Interviewer: The target is THO complex subunit 6 (THO6) from Arabidopsis thaliana, and the site lies mostly on its loops. The binder is a nanobody.

Target sequence: MYGDATNWNEDEYRESILKEREIETRTVFRTAWAPPARISNPDAFVVASSDGTLAFHSLNSLVSQSASFGYSKGQDVMVAEPERVVRAHEGPAYDVKFYGEDEDALLLSCGDDGRVRGWKWREFAESDVSLHLKENHLKPLLELINPQHKGPWGALSPMPEINAMSVDPQSGSVFTAAGDSCAYCWDVESGKIKMTFKGHSDYLHTVVSRSSASQILTGSEDGTARIWDCKTGKCVKVIGSQDKKSRLRVSSMALDGSESWLVCGQGKNLALWNLPASECVQTIPIPAHVQDVMFDEKQILTVGAEPLLRRFDLNGALLSQIHCAPCSVFSISLHPAGVVAVGGYGGIVDVISQFGSHLCTFRSSSL

Starting nanobody: DVQLVESGGGLVQAGGSLRLSCAASGFTFSRYHMYWGRQAPGKGREWVSGISYSGSRTYYADSVKGRFTISRDNAKNTLYLQMNNLKPEDTALYYCARWHKGDYEFDYWGQGTQVTVSS

What does the site offer?

Designer: The target presents a largely nonpolar stretch from P152 to P158, plus acidic residues including E90, D112, E161, D202 and E221. Numbering is sequential along each chain, not an antibody scheme. All structures and outcomes here are computed, not measured.

Interviewer: The first round changes the binder with Y53K in CDR2 and F106L in CDR3. What happens?

Designer: The pair ranks lower than the start, which remains the baseline. Binder Y53 hydrogen-bonds to target Y94 and D112, while binder F106 rests against target P152 and W153. Losing either ring may matter, but the variant cannot be placed reliably.

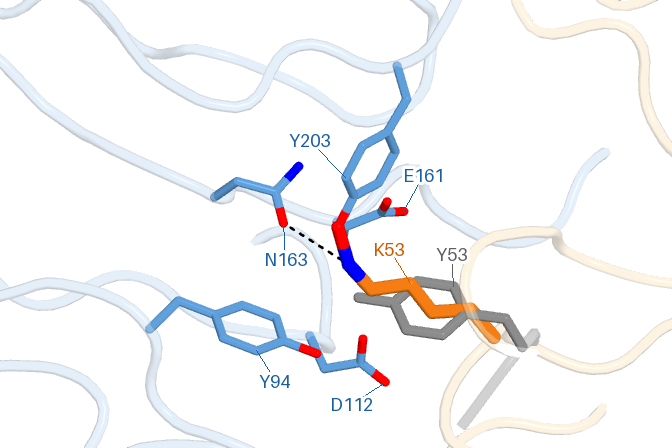
Y53K near target Y94, D112 and E161, with the old side chain gray, the new one orange and target residues blue. Here and below, any dashes link polar atoms that lie close in one sampled model; some don't hold up in repeat predictions, and the text doesn't count them.

Interviewer: What about H33M in CDR1 with S54K in CDR2?

Designer: That is predicted to bind far worse. Originally, binder H33 touches target P158 and binder S54 hydrogen-bonds to target D112. The new arrangement is too uncertain to show what replaces those contacts.

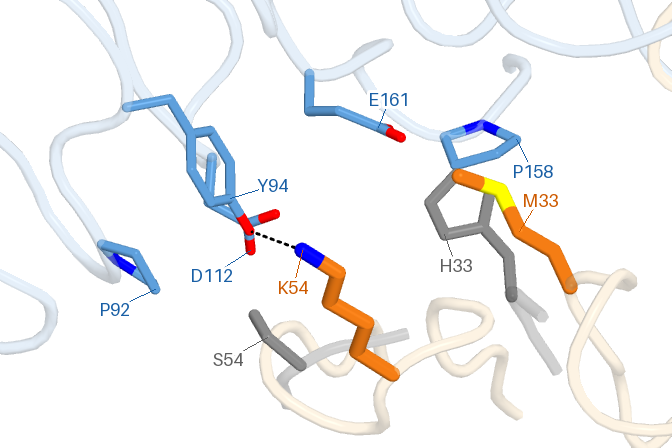
H33M and S54K near target D112, P158 and E161.

Interviewer: And H33Y with H100S in CDR3?

Designer: The predicted effect is positive, so both enter the baseline. Tyrosine keeps the contact with target P158, while serine gives up a faint one with target S201. Elsewhere, binder K101 gains a salt bridge to target D202, and binder Y53 switches hydrogen-bond partners. Neither change can be credited alone.

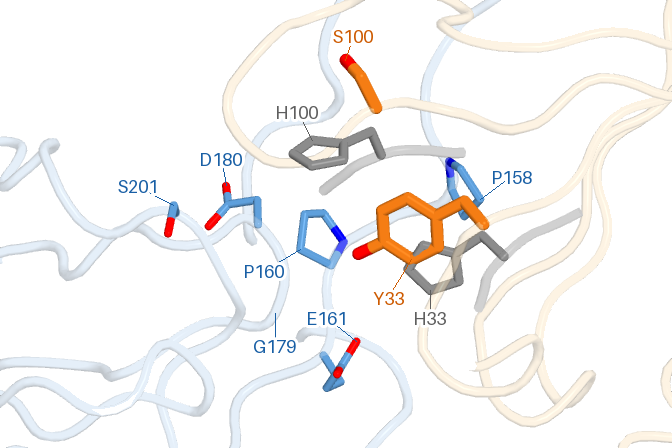
H33Y and H100S near target P158 and S201.

Interviewer: How do R31K in CDR1 and R57H in CDR2 fare?

Designer: They are predicted to destabilize the complex. Lysine keeps the salt bridge to target E221 but loses arginine's contacts with target Y203. Histidine gains a hydrogen bond to target D112 as binder S54 loses its own, and binder Y53 sheds contacts too. The losses may outweigh the gains.

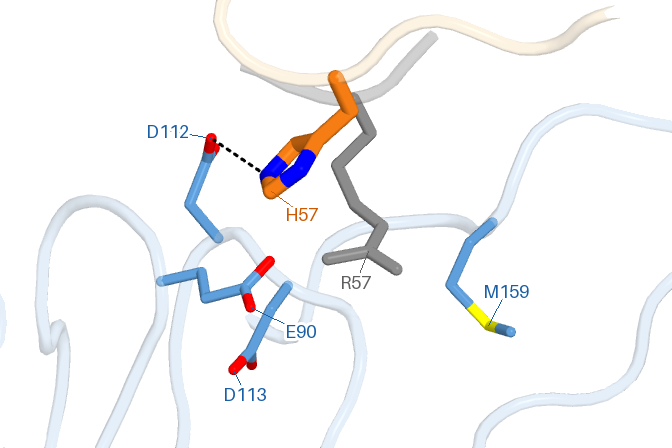
R57H near target E90, D112 and D113.

Interviewer: Suppose R31K and R57H come with Y33H and, in CDR2, S52K.

Designer: This set ranks slightly higher and becomes the baseline. Where serine only grazes target P158, binder K52 forms salt bridges to target D112 and E161 and hydrogen-bonds to the target backbone at D112 and M159. A long, positive side chain plausibly suits this acidic patch, although position 33 also changes, still touching target P158.

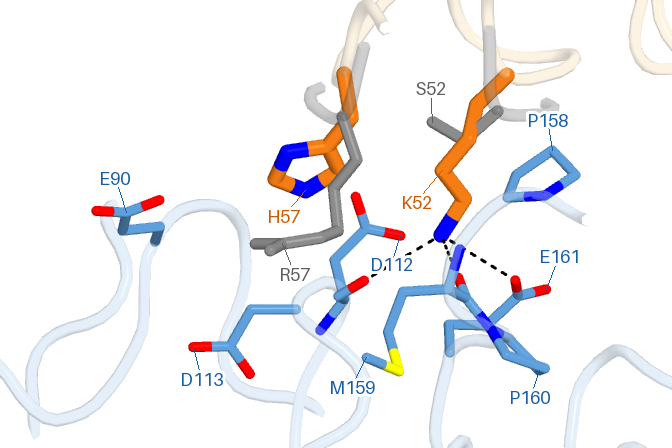
R57H and S52K near target D112, M159 and E161.

Interviewer: What does Y35Q in CDR1 do?

Designer: It is predicted to bind slightly worse and is dropped. Tyrosine lies against target A155 and P158 and hydrogen-bonds to the backbone of target L156. Glutamine makes no lasting contact, suggesting that the ring fits this nonpolar loop better.

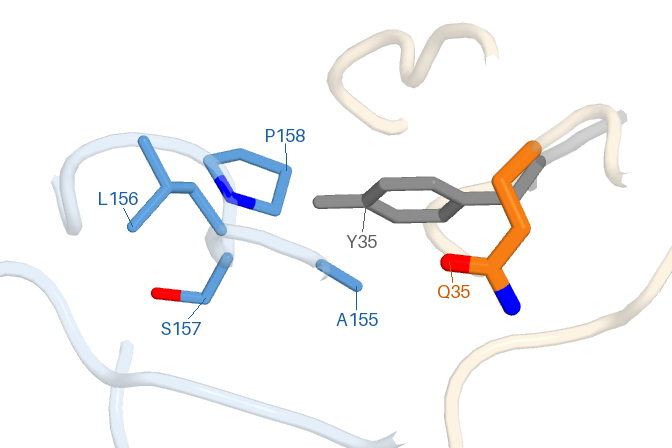
Y35Q near target A155, L156 and P158.

Interviewer: And K31R alone?

Designer: The ranking hardly moves, so lysine stays. Both pair with target E221. Arginine adds a hydrogen bond to target Y203 but approaches the positive target R249, and those effects may cancel.

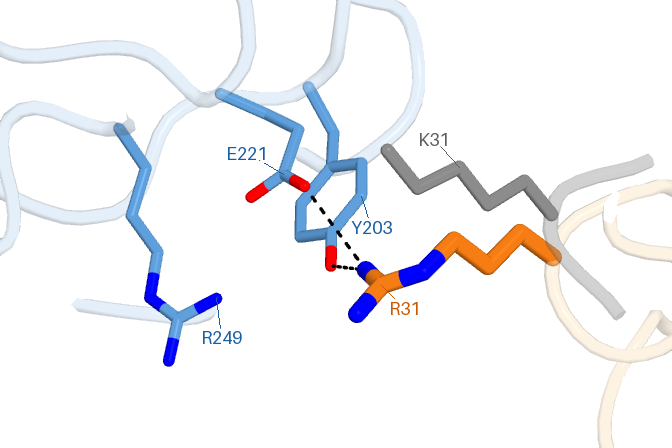
K31R near target Y203, E221 and R249.

Interviewer: The next round pairs H57R with G102D in CDR3.

Designer: The predicted effect is neutral, and neither is kept. Arginine turns histidine's glancing contact with target D112 into a salt bridge, but binder K52 loses its own bridge there. Position 102 only skims the target either way.

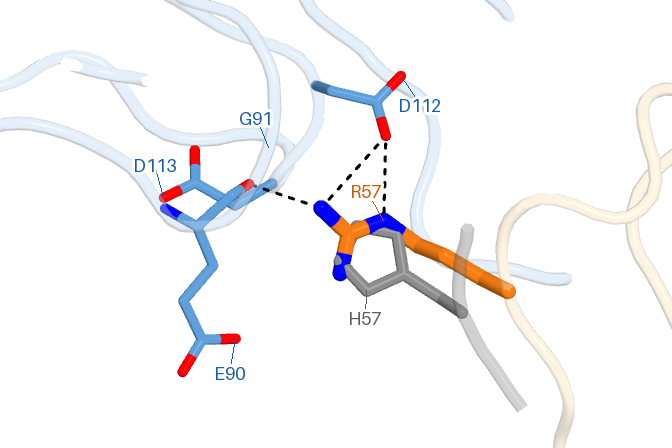
H57R near target E90, D112 and D113.

Interviewer: What about H57R by itself?

Designer: It is predicted to stabilize the complex slightly, and joins the baseline. Arginine now forms salt bridges to both target E90 and D112, while binder K52 keeps its bridges. Its reach and charge probably serve this acidic cluster better than the shorter, mostly neutral histidine.

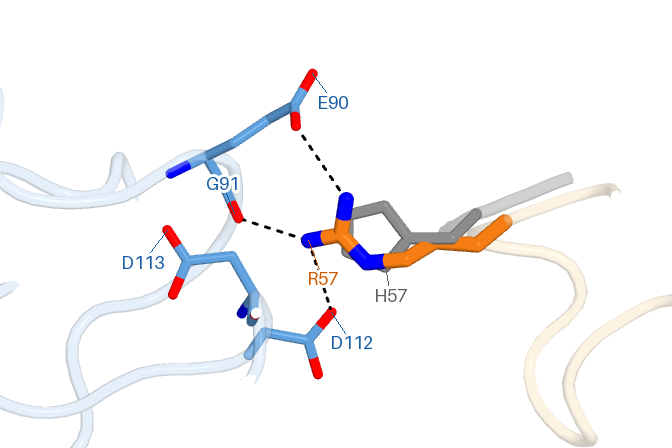
H57R beside target E90, G91, D112 and D113.

Interviewer: Now K31R with two CDR3 changes, K101H and D103Y.

Designer: Together they rank lower. Position 31 still pairs with target E221, and position 103 has no stable contact before or after. Histidine replaces lysine's salt bridge to target D202 with a hydrogen bond, a possible cost that this round does not isolate.

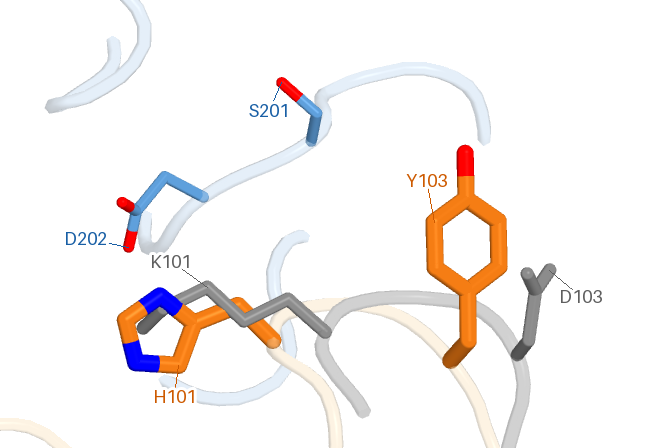
K101H and D103Y near target S201 and D202.

Interviewer: How about K31R with G102D?

Designer: Predicted binding is about the same, so the baseline holds. The bridge to target E221 persists. Aspartate settles against target S201, where glycine only brushes target K198, and binder Y104 loses its contact with that lysine. It may be an even trade.

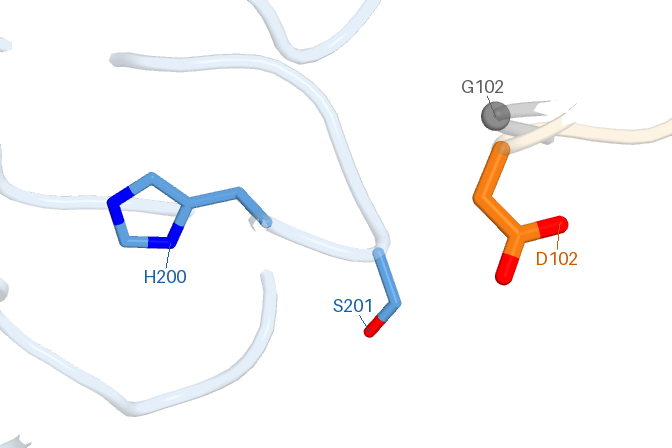
G102D near target H200 and S201.

Interviewer: And A97W in CDR3?

Designer: It ranks about level and is not adopted. Alanine already touches target W153, and tryptophan adds target P152 and A155. Other contacts come and go, including a lost hydrogen bond from binder K52 to target M159, perhaps offsetting the extra packing.

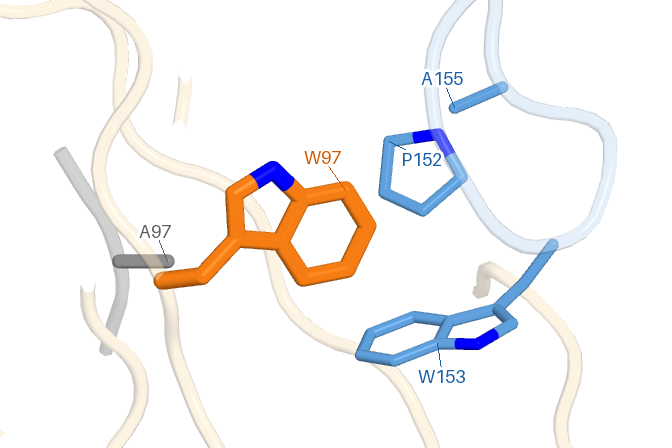
A97W near target P152, W153 and A155.

Interviewer: What follows from G26E and K31R in CDR1, with E105T in CDR3?

Designer: No appreciable shift is predicted, and the baseline stays. Position 26 has no regular partner either way. Arginine adds a hydrogen bond to target Y203, and threonine sits more closely against target P152 than glutamate does, with no evident net benefit.

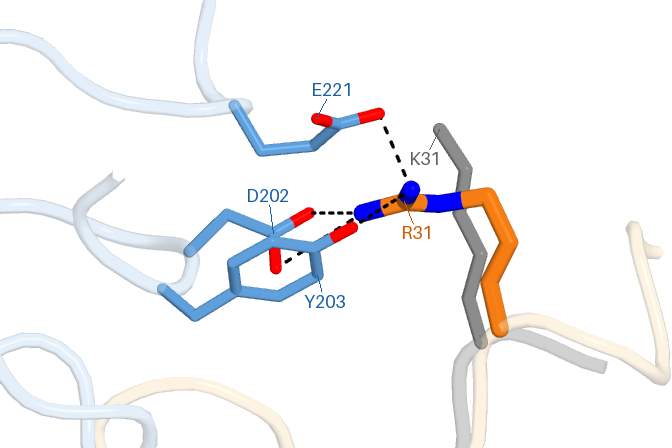
K31R near target D202, Y203 and E221.

Interviewer: And K31R and K101H with F106Y?

Designer: The predicted effect is strongly negative. Binder position 101 again loses its salt bridge to target D202, though binder R31 gains one. Tyrosine at 106 keeps target P152 and W153 but loses A155. Its hydroxyl may fit this nonpolar spot poorly, but the contacts do not clearly explain so large a drop.

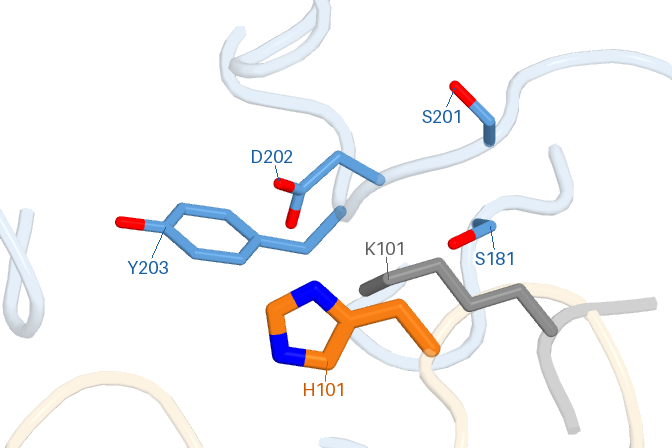
K101H near target S181, D202 and Y203.

Interviewer: Which design comes out best overall?

Designer: The one from the ninth round, carrying R31K, S52K and H100S relative to the start. It is predicted to bind far better than the starting nanobody, with moderate confidence in the modelled interface.

Final sequence: DVQLVESGGGLVQAGGSLRLSCAASGFTFSKYHMYWGRQAPGKGREWVSGIKYSGSRTYYADSVKGRFTISRDNAKNTLYLQMNNLKPEDTALYYCARWSKGDYEFDYWGQGTQVTVSS

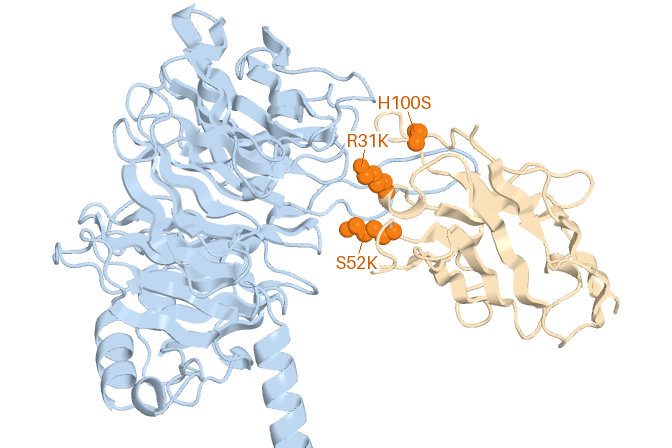
The final complex, with the target pale blue, the binder pale orange and side chains that differ from the start as orange spheres.

Interviewer: So what does this target want from a binder?

Designer: The predictions favor well-placed positive side chains: binder K52 at target D112 and E161, binder R57 at target E90 and D112, and binder K101 at target D202. At binder position 31, either lysine or arginine serves target E221.

They also favor aromatic packing on the target loop from P152 to P158, supplied by binder Y35, Y59, W99 and F106, with framework W47, Y95 and W109 around target W153. Alanine is enough at binder position 97.

They argue mildly against glutamine at binder position 35, and more clearly against the combinations containing K101H, replacing F106, or putting lysine at 53 or 54, though those changes are never tested alone. An acidic site does not appear to reward positive charge everywhere.